# Side-chain recognition between a nanobody and a DUF6883 protein

The starting design was a nanobody modelled against the strands and adjoining loops of a DUF6883 domain-containing protein from a Solirubrobacterales bacterium.

Target: MAWPPKIGELLPRAEDAYGVHEKLAGYSLNLDHPGPGKKAEGFARVLAITAEDLAHVAEVLLRGIRTTSVSRVRSAGQYGFHCEVIVPVRGLRDRADRVASVLTAWQIRHDGDPPRLITAYIVSRVE

Starting nanobody: QVQLVESGGGLVQAGGSLRLSCAASGSTSNIFMVGWYRQAPGKQRELVAVIINGYLPGYADSVEGRSTISSDNAKNTVYLQLSSLKPEDTAVYYCNAQVLRLDPDLTLENYWGQGTQVTVSS

Structure prediction before any mutation:
């Protein structure tokens, strides 16, 4: 077990990551969510990824965090650590020749806990 | 094929500053990230700082607040500015680039430079 999390290492217990379907469905891919930055519009515009693609996106992100190292770690006090893993994601349909970088942020509250998805959004455009 | 060449290392007194450069050549269009690693004698190599897509930085705790990673994309060069140097910063510093292969799995291939020595005297 790697504690505390460090950049350049894999997310601790990445294989047990959770909360991904809920966060994607309720926030990151939800065009009706009132939050700033409207993450769902980015996914749709850049990668042609919408809420109907939830299972695909979840699989891609869960696979990506198992092979892509942490790029940022921030202490969250009583909530442990927030870790960022930036995952390359290919677009769908008429955007299938595009790749974008998707920031995924994870909370790990205690040593030994699995990471919980906090947010996911596109941070750079294709190529 | 990507080639990386580090420069800017040397001997500096504690409290001083250095700017390391990592110049990339070859097929550089799909560089996903560039990282600076360091390895001191008898220790494992550790990531010091990373820049993703040429603009998104991340820093190890040991250098946060006294380092800046940046990219000049027109020159395909990534810089690591280190300030307030300490003897424990003495190491060989290596540039790493992860290049995205546009295969179905989006595989990241690693390329490494030869390293540049940084020595911080007390």
């Amino acid at each position: 077990m790697a504690w505390p999390p460090k950049i350049g290492e894999l997310l601790p217990r990445a294989e047990d990551a959770y909360g991904v379907h809920e966060k994607l469905a309720g926030y990151s891919l939800n065009l009706d969510h009132p939050g700033p930055g409207k993450k769902a519009e980015g996914f749709a515009r850049v990668l042609a990824i919408t809420a109907e693609d939830l299972a695909h996106v979840a699989e891609v992100l869960l696979r990506g965090i198992r092979t892509t190292s942490v790029s940022r770690v921030r202490s969250a006090g009583q909530y442990g650590f927030h870790c960022e893993v930036i995952v390359p994601v290919r677009g769908l349909r008429d955007r299938a020749d595009r790749v974008a970088s998707v920031l995924t942020a994870w909370q790990i509250r205690h040593d030994g806990d699995p990471p919980r998805l906090i947010t996911a959004y596109i941070v750079s455009r294709v190529e | 094929q990507v080639q990386l060449v580090e420069s800017g290392g040397g001997l500096v007194q504690a409290g001083g500053s250095l700017r390391l450069s990592c110049a990339a050549s070859g097929s550089t269009s799909n560089i996903f990230m560039v990282g600076w690693y360091r390895q001191a004698p008898g220790k494992q190599r550790e990531l010091v700082a990373v820049i993703i897509n040429g603009y998104l930085p991340g820093y190890a705790d040991s250098v946060e607040g006294r380092s800046t990673i940046s990219s000049d994309n027109a020159k395909n060069t990534v810089y690591l500015q280190l300030s307030s140097l300490k003897p424990e910063d003495t190491a060989v510093y290596y540039c790493n680039a992860q290049v995205l292969r546009l295969d179905p799995d989006l595989t990241l291939e690693n390329y490494w430079g030869q390293g540049t020595q940084v020595t911080v005297s007390s």

Residues are numbered sequentially along each chain, without an antibody scheme. In the binder's CDR1 loop, Phe32 rested on target Ile86 and Pro88. CDR2 lay across target Ser71, Ile86, Val123 and Ser124, while framework residues Leu47 and Ala60 met target Ile7. CDR3 placed leucines against target Pro88 and Val99 and used its backbone to hydrogen-bond to target Arg90.

All structures and binding effects described here were computed, not measured. Each mutant was compared with its parent, the best design up to that point.

## Y59W

Binder Tyr59, in CDR2, only grazed target Ile7 and Ser71. Replacing it with tryptophan greatly reduced predicted binding. The mutant could not be placed reliably on the target. Such light contacts did not explain the loss, though the larger ring may have lacked room.

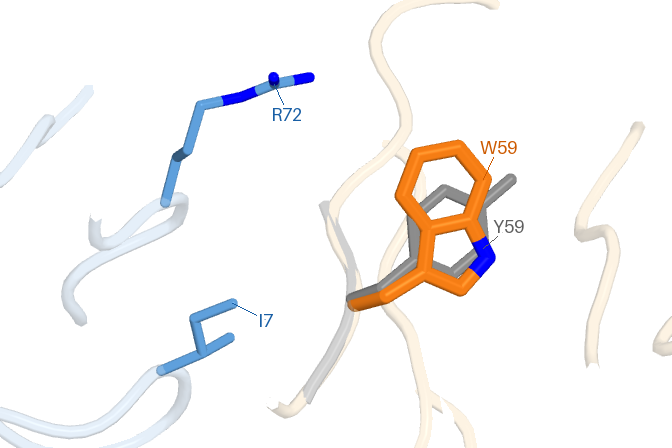
Y59W beside target Ile7 and Arg72, with the old side chain in gray, the new one in orange and target residues in blue. The close-ups each come from a single predicted structure, whose polar contacts are dashed; a bond that most other predictions lack is treated as absent in the text.

## I52Y and N110D

These mutations replaced CDR2's Ile52, which lay against target Ile86, and CDR3's Asn110, which had no steady partner. Computed binding went down sharply, and no dependable complex emerged. Tyrosine may have been too bulky beside Ile86, but the added negative charge could also have contributed.

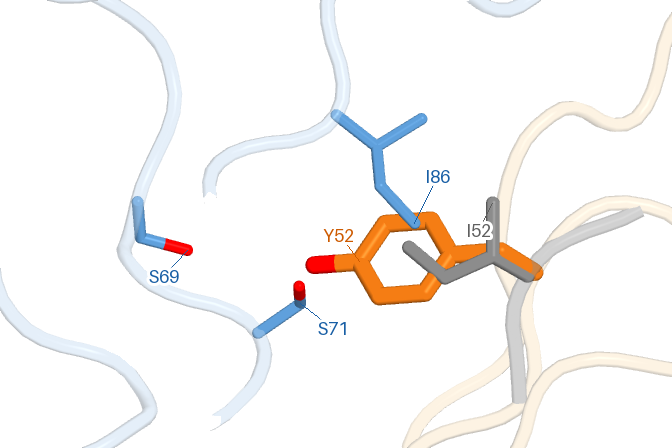
I52Y with target Ser69, Ser71 and Ile86.

## L100M and L106I

Both CDR3 leucines touched target Pro88 and Val99, and Leu106 also reached target Val89 and Arg90. With methionine and isoleucine in their places, predicted binding was essentially unchanged, and the parent was retained. The new side chains kept the same partners while some hydrogen bonds shifted elsewhere, suggesting that this patch accepted nonpolar groups of similar size.

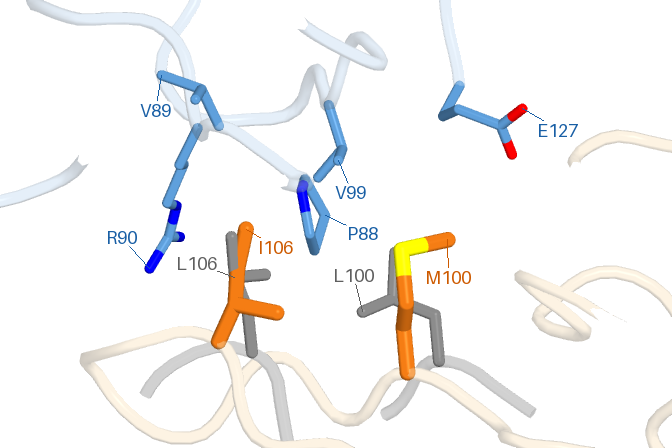
L100M and L106I with target Pro88, Val89, Arg90 and Val99.

## V50L

Val50, in CDR2, sat against target Ser71. Lengthening it to leucine improved predicted binding, and this mutant became the parent. Leucine kept that contact and also reached target Ile7, although binder Leu100 lost its contact with target Val99. The extra carbon probably helped bury nonpolar surface at Ile7.

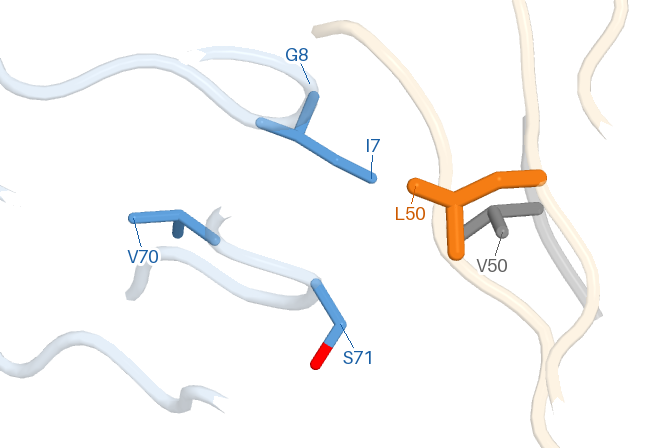
V50L with target Ile7, Gly8, Val70 and Ser71.

## I52V

Binder Ile52, which rested on target Ile86, was shortened to valine. The mutation was predicted to be harmless but offered no gain and was not kept. Valine still reached Ile86, so the missing carbon appeared dispensable.

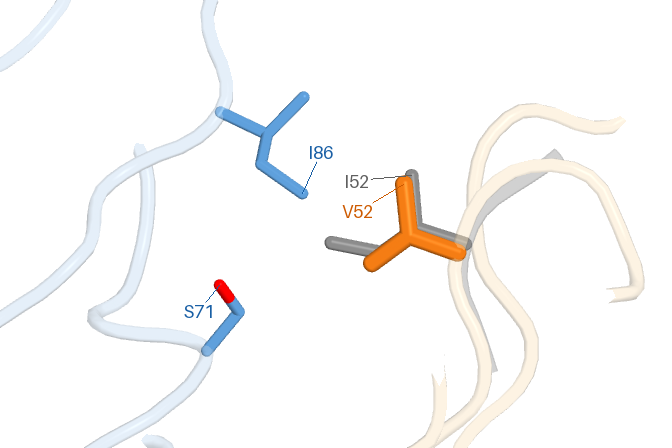
I52V beside target Ser71 and Ile86.

## Y59M and L102V

In the parent, Tyr59 brushed target Ile7, and CDR3's Leu102 lightly met target Arg90 and Val99. The mutant carrying methionine and valine was expected to be a weaker binder. Met59 still brushed Ile7, and Val102 kept only a faint contact with Arg90. These small differences did not reveal which mutation was responsible.

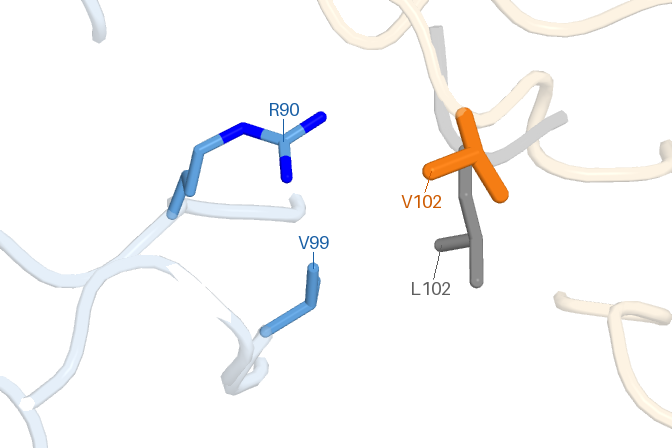
L102V near target Arg90 and Val99.

## F32Y and L106F

Binder Phe32, on target Ile86 and Pro88, gained a hydroxyl, while binder Leu106, on target Pro88 through Arg90 and Val99, became aromatic. The pair was predicted to be very harmful, and the mutant's position on the target was uncertain. Burying a hydroxyl or crowding the surface around Pro88 could each have been costly.

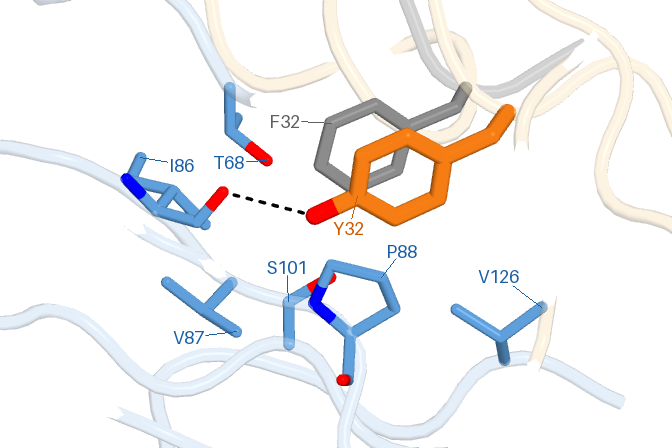
F32Y among target residues including Ile86, Pro88 and Val126.

## L50H and Y55W

Histidine replaced binder Leu50, which touched target Ile7 and Ser71, and tryptophan replaced CDR2's Tyr55, which leaned on target Ser124. Computed binding went down. His50 kept both partners, but Trp55 lay against target Val123, which binder Leu56 no longer contacted. Either a polar ring beside Ile7 or displacement by the larger tryptophan might have accounted for the decline.

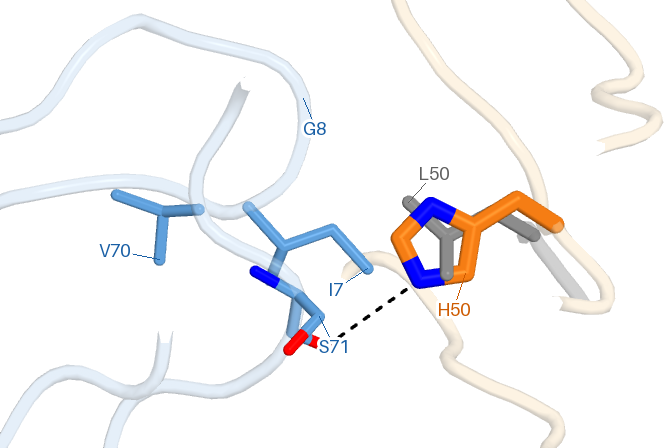
L50H with target Ile7, Gly8, Val70 and Ser71.

## L102P

Binder Leu102 made only glancing contact with target Arg90 and Val99. Proline left predicted binding about the same and was not carried forward. It had no steady partner. Elsewhere, binder Asp105 gained a salt bridge to target Arg63, and binder Tyr55 lost its packing against target Ser124. The leucine side chain seemed to contribute little.

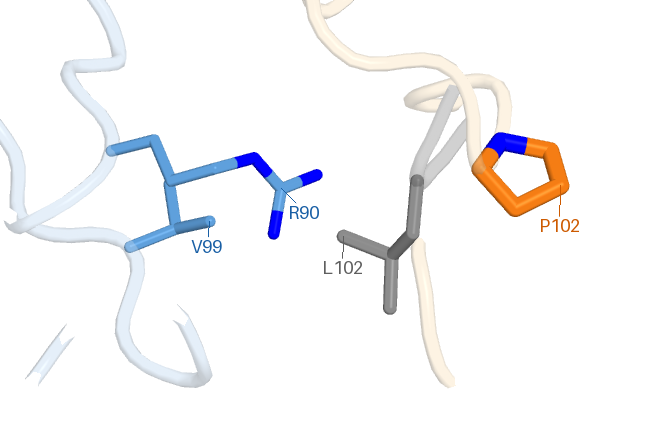
L102P near target Arg90 and Val99.

## I52P

Binder Ile52, still against target Ile86, was changed to proline. Computed binding went up, making this mutant the new parent.

Pro52 preserved the contact, and its neighbours found new ones. Binder Phe32 reached target Val126, the backbone of binder Asn53 hydrogen-bonded to target Ser124, and binder Tyr55 hydrogen-bonded to target Glu84. In exchange, Asn53 lost its bond to target Ser101, and packing was lost between binder Leu47 and target Gly8 and between Tyr55 and Ser124. Because proline restricts the backbone, it may have held CDR2 in a better-fitting shape, something the similarly small valine would not have done.

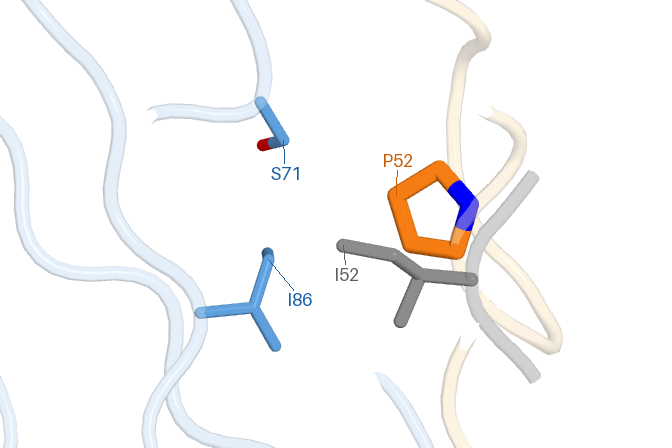
I52P beside target Ser71 and Ile86.

## F32E

Binder Phe32 now lay against target Ile86, Pro88 and Val126. With glutamate there, the mutant was expected to be a far weaker binder. No trustworthy arrangement of the complex was found. The likely cause was the exchange of a broad hydrophobic ring for a charge that these nonpolar residues could not compensate.

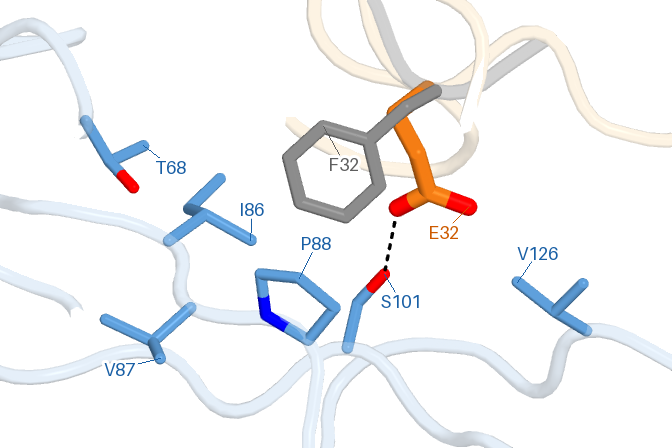
F32E among target residues including Ile86, Pro88 and Val126.

## Y59L and L106E

Leucine replaced binder Tyr59, at the edge of target Ile7, and glutamate replaced binder Leu106, which covered target Pro88, Val89, Arg90 and Val99. Predicted binding was greatly reduced.

Leu59 still grazed Ile7. Glu106 lay along Arg90 and hydrogen-bonded to its backbone, but gave up the rest of the patch. Despite some new packing elsewhere, hydrogen bonds were lost from binder Tyr55 to target Glu84 and from binder Asp103 to Arg90. Uncovering the hydrophobic patch was a plausible cause, although Y59L may have shared the blame.

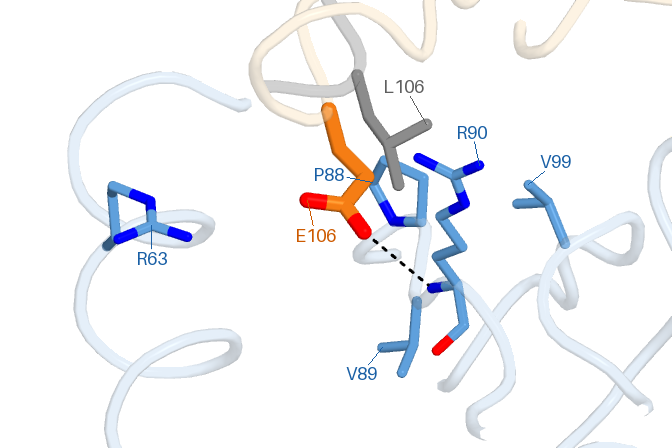
L106E with target Arg63, Pro88, Val89, Arg90 and Val99.

## Y55R

Binder Tyr55 hydrogen-bonded to target Glu84 and nestled against target Ile86, Leu103 and Val123. Arginine in its place was predicted to be harmful. It retained Ile86 and Val123 but lost Leu103 and formed no salt bridge with Glu84. Binder Asn53 also lost its backbone bond to target Ser124. A flexible cation apparently could not substitute for a rigid ring with a well-placed hydroxyl.

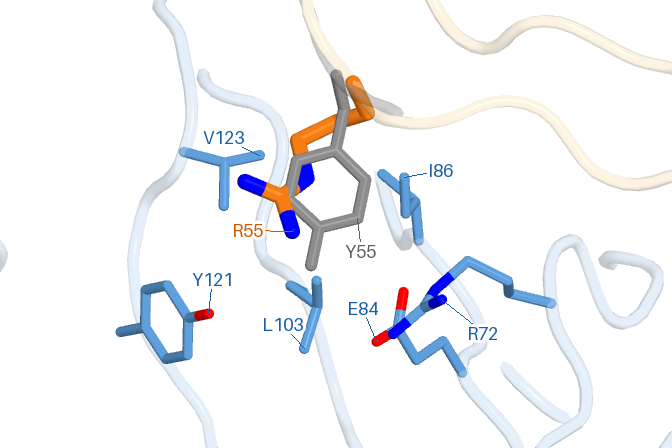
Y55R among target residues including Glu84, Ile86, Leu103 and Val123.

## N30T and L100W

CDR1's Asn30 skimmed target Val126 and Glu127, while binder Leu100 contacted target Pro88, Val99 and Val126. Changing them to threonine and tryptophan lowered computed binding. Thr30 remained peripheral, whereas Trp100 kept Pro88 and traded both valines for target Thr68. A poorer hydrophobic fit seemed likely, though neither mutation was tested alone.

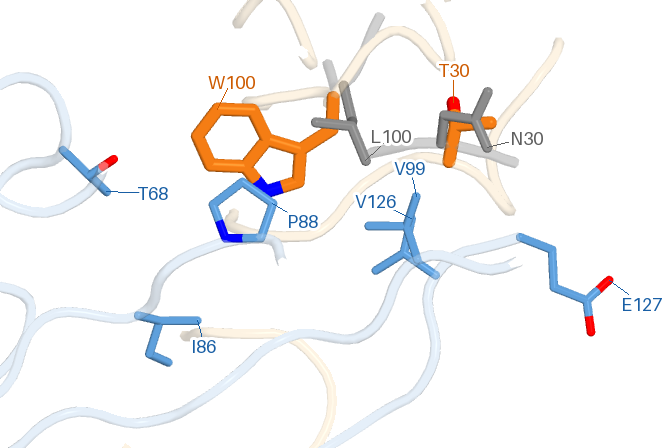
N30T and L100W with target Thr68, Pro88, Val99, Val126 and Glu127.

## N53A and L56I

In CDR2, alanine replaced Asn53, whose backbone bonded to target Ser124, and isoleucine replaced Leu56, which rested on target Arg72. Predicted binding held steady, and the parent stayed. Both interactions survived, consistent with a backbone bond that did not need the asparagine side chain and a contact that either isomer could supply.

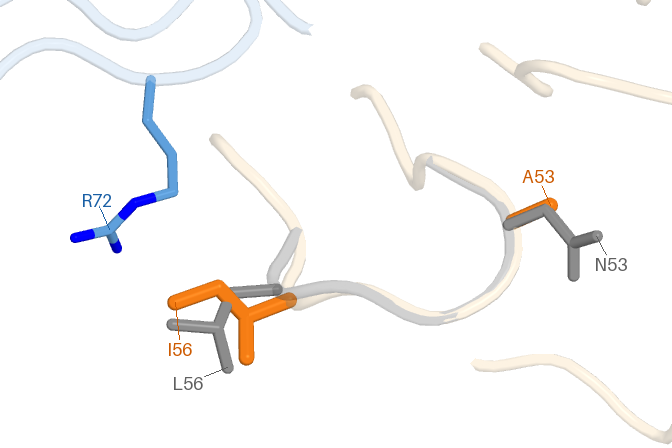
N53A and L56I with target Arg72.

## L50V and P57T

Binder Leu50, by now packed only against target Ser71, was returned to valine, and CDR2's Pro57, which grazed target Arg72, became threonine. This mutant was expected to be a stronger binder and became the parent.

Val50 kept Ser71, and the Thr57 backbone hydrogen-bonded to Arg72. Binder Leu47 and Ala60 regained target Gly8 and Ile7, respectively. Removing proline frees a backbone NH and relaxes the local geometry, which may have allowed the new bond. Leucine's earlier advantage may have lapsed along with its Ile7 contact, but the two mutations were not separated.

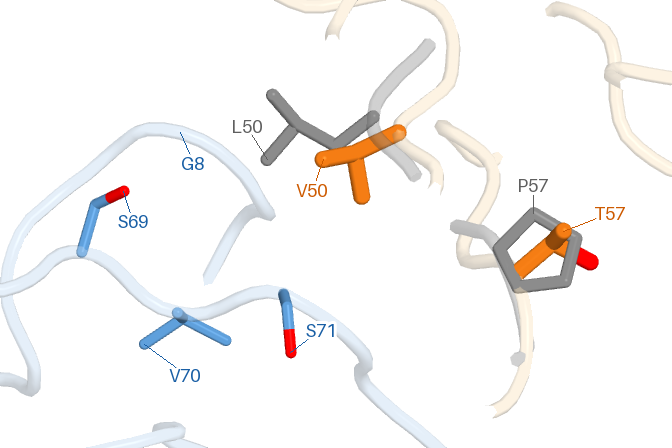
L50V and P57T with target Gly8, Ser69, Val70 and Ser71.

## G58I and L108N

CDR2's Gly58 lay just within reach of target Ile7, Ser71 and Arg72, and CDR3's Leu108 brushed target Thr68. With isoleucine and asparagine substituted, computed binding fell steeply, and no reliable binding mode remained. A branched side chain in place of glycine might have clashed or distorted CDR2, though an effect of L108N could not be excluded.

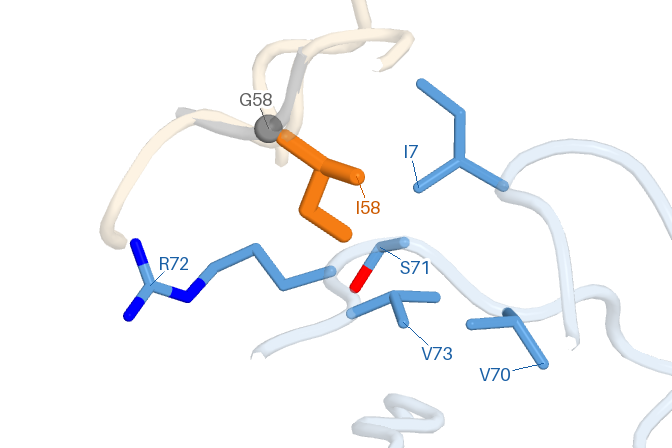
G58I laid onto the parent's pose, with target Ile7, Val70, Ser71, Arg72 and Val73.

## The resulting design

The best design overall was the one obtained with L50V and P57T. Since position 50 had reverted, it differed from the start only by I52P and P57T, yet its predicted binding was greatly improved and its interface was modelled with confidence.

Final nanobody: QVQLVESGGGLVQAGGSLRLSCAASGSTSNIFMVGWYRQAPGKQRELVAVIPNGYLTGYADSVEGRSTISSDNAKNTVYLQLSSLKPEDTAVYYCNAQVLRLDPDLTLENYWGQGTQVTVSS

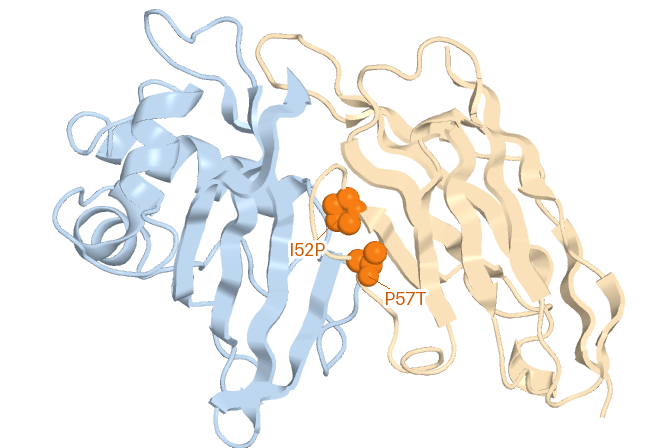
The final complex, with the target in pale blue, the binder in pale orange and side chains that differ from the start as orange spheres.

## What the target wanted from a binder

The predictions favored hydrophobic cover around target Ile86, Pro88, Val99 and Val126, supplied by phenylalanine at binder position 32 and medium-sized nonpolar side chains at 100 and 106. They preferred tyrosine to arginine at binder position 55, where it combined nonpolar packing with a hydrogen bond to target Glu84.

Backbone geometry also appeared to matter. Proline was favored at binder position 52, as was threonine at 57 together with valine at 50, although leucine at 50 had been preferred in the starting context. The backbones of binder residues 53, 57 and 103 bonded to target Ser124, Arg72 and Arg90, respectively. Binder positions 53, 56 and 102 tolerated some variation.

The predictions argued against a negative charge at binder position 32 and against replacing Tyr59, since every mutant lacking it fared worse despite its faint contacts. With less certainty, because the evidence came from paired mutations, they also disfavored aromatic rings at binder positions 50, 52, 100 and 106, tryptophan at 55, glutamate at 106 and bulk in place of Gly58.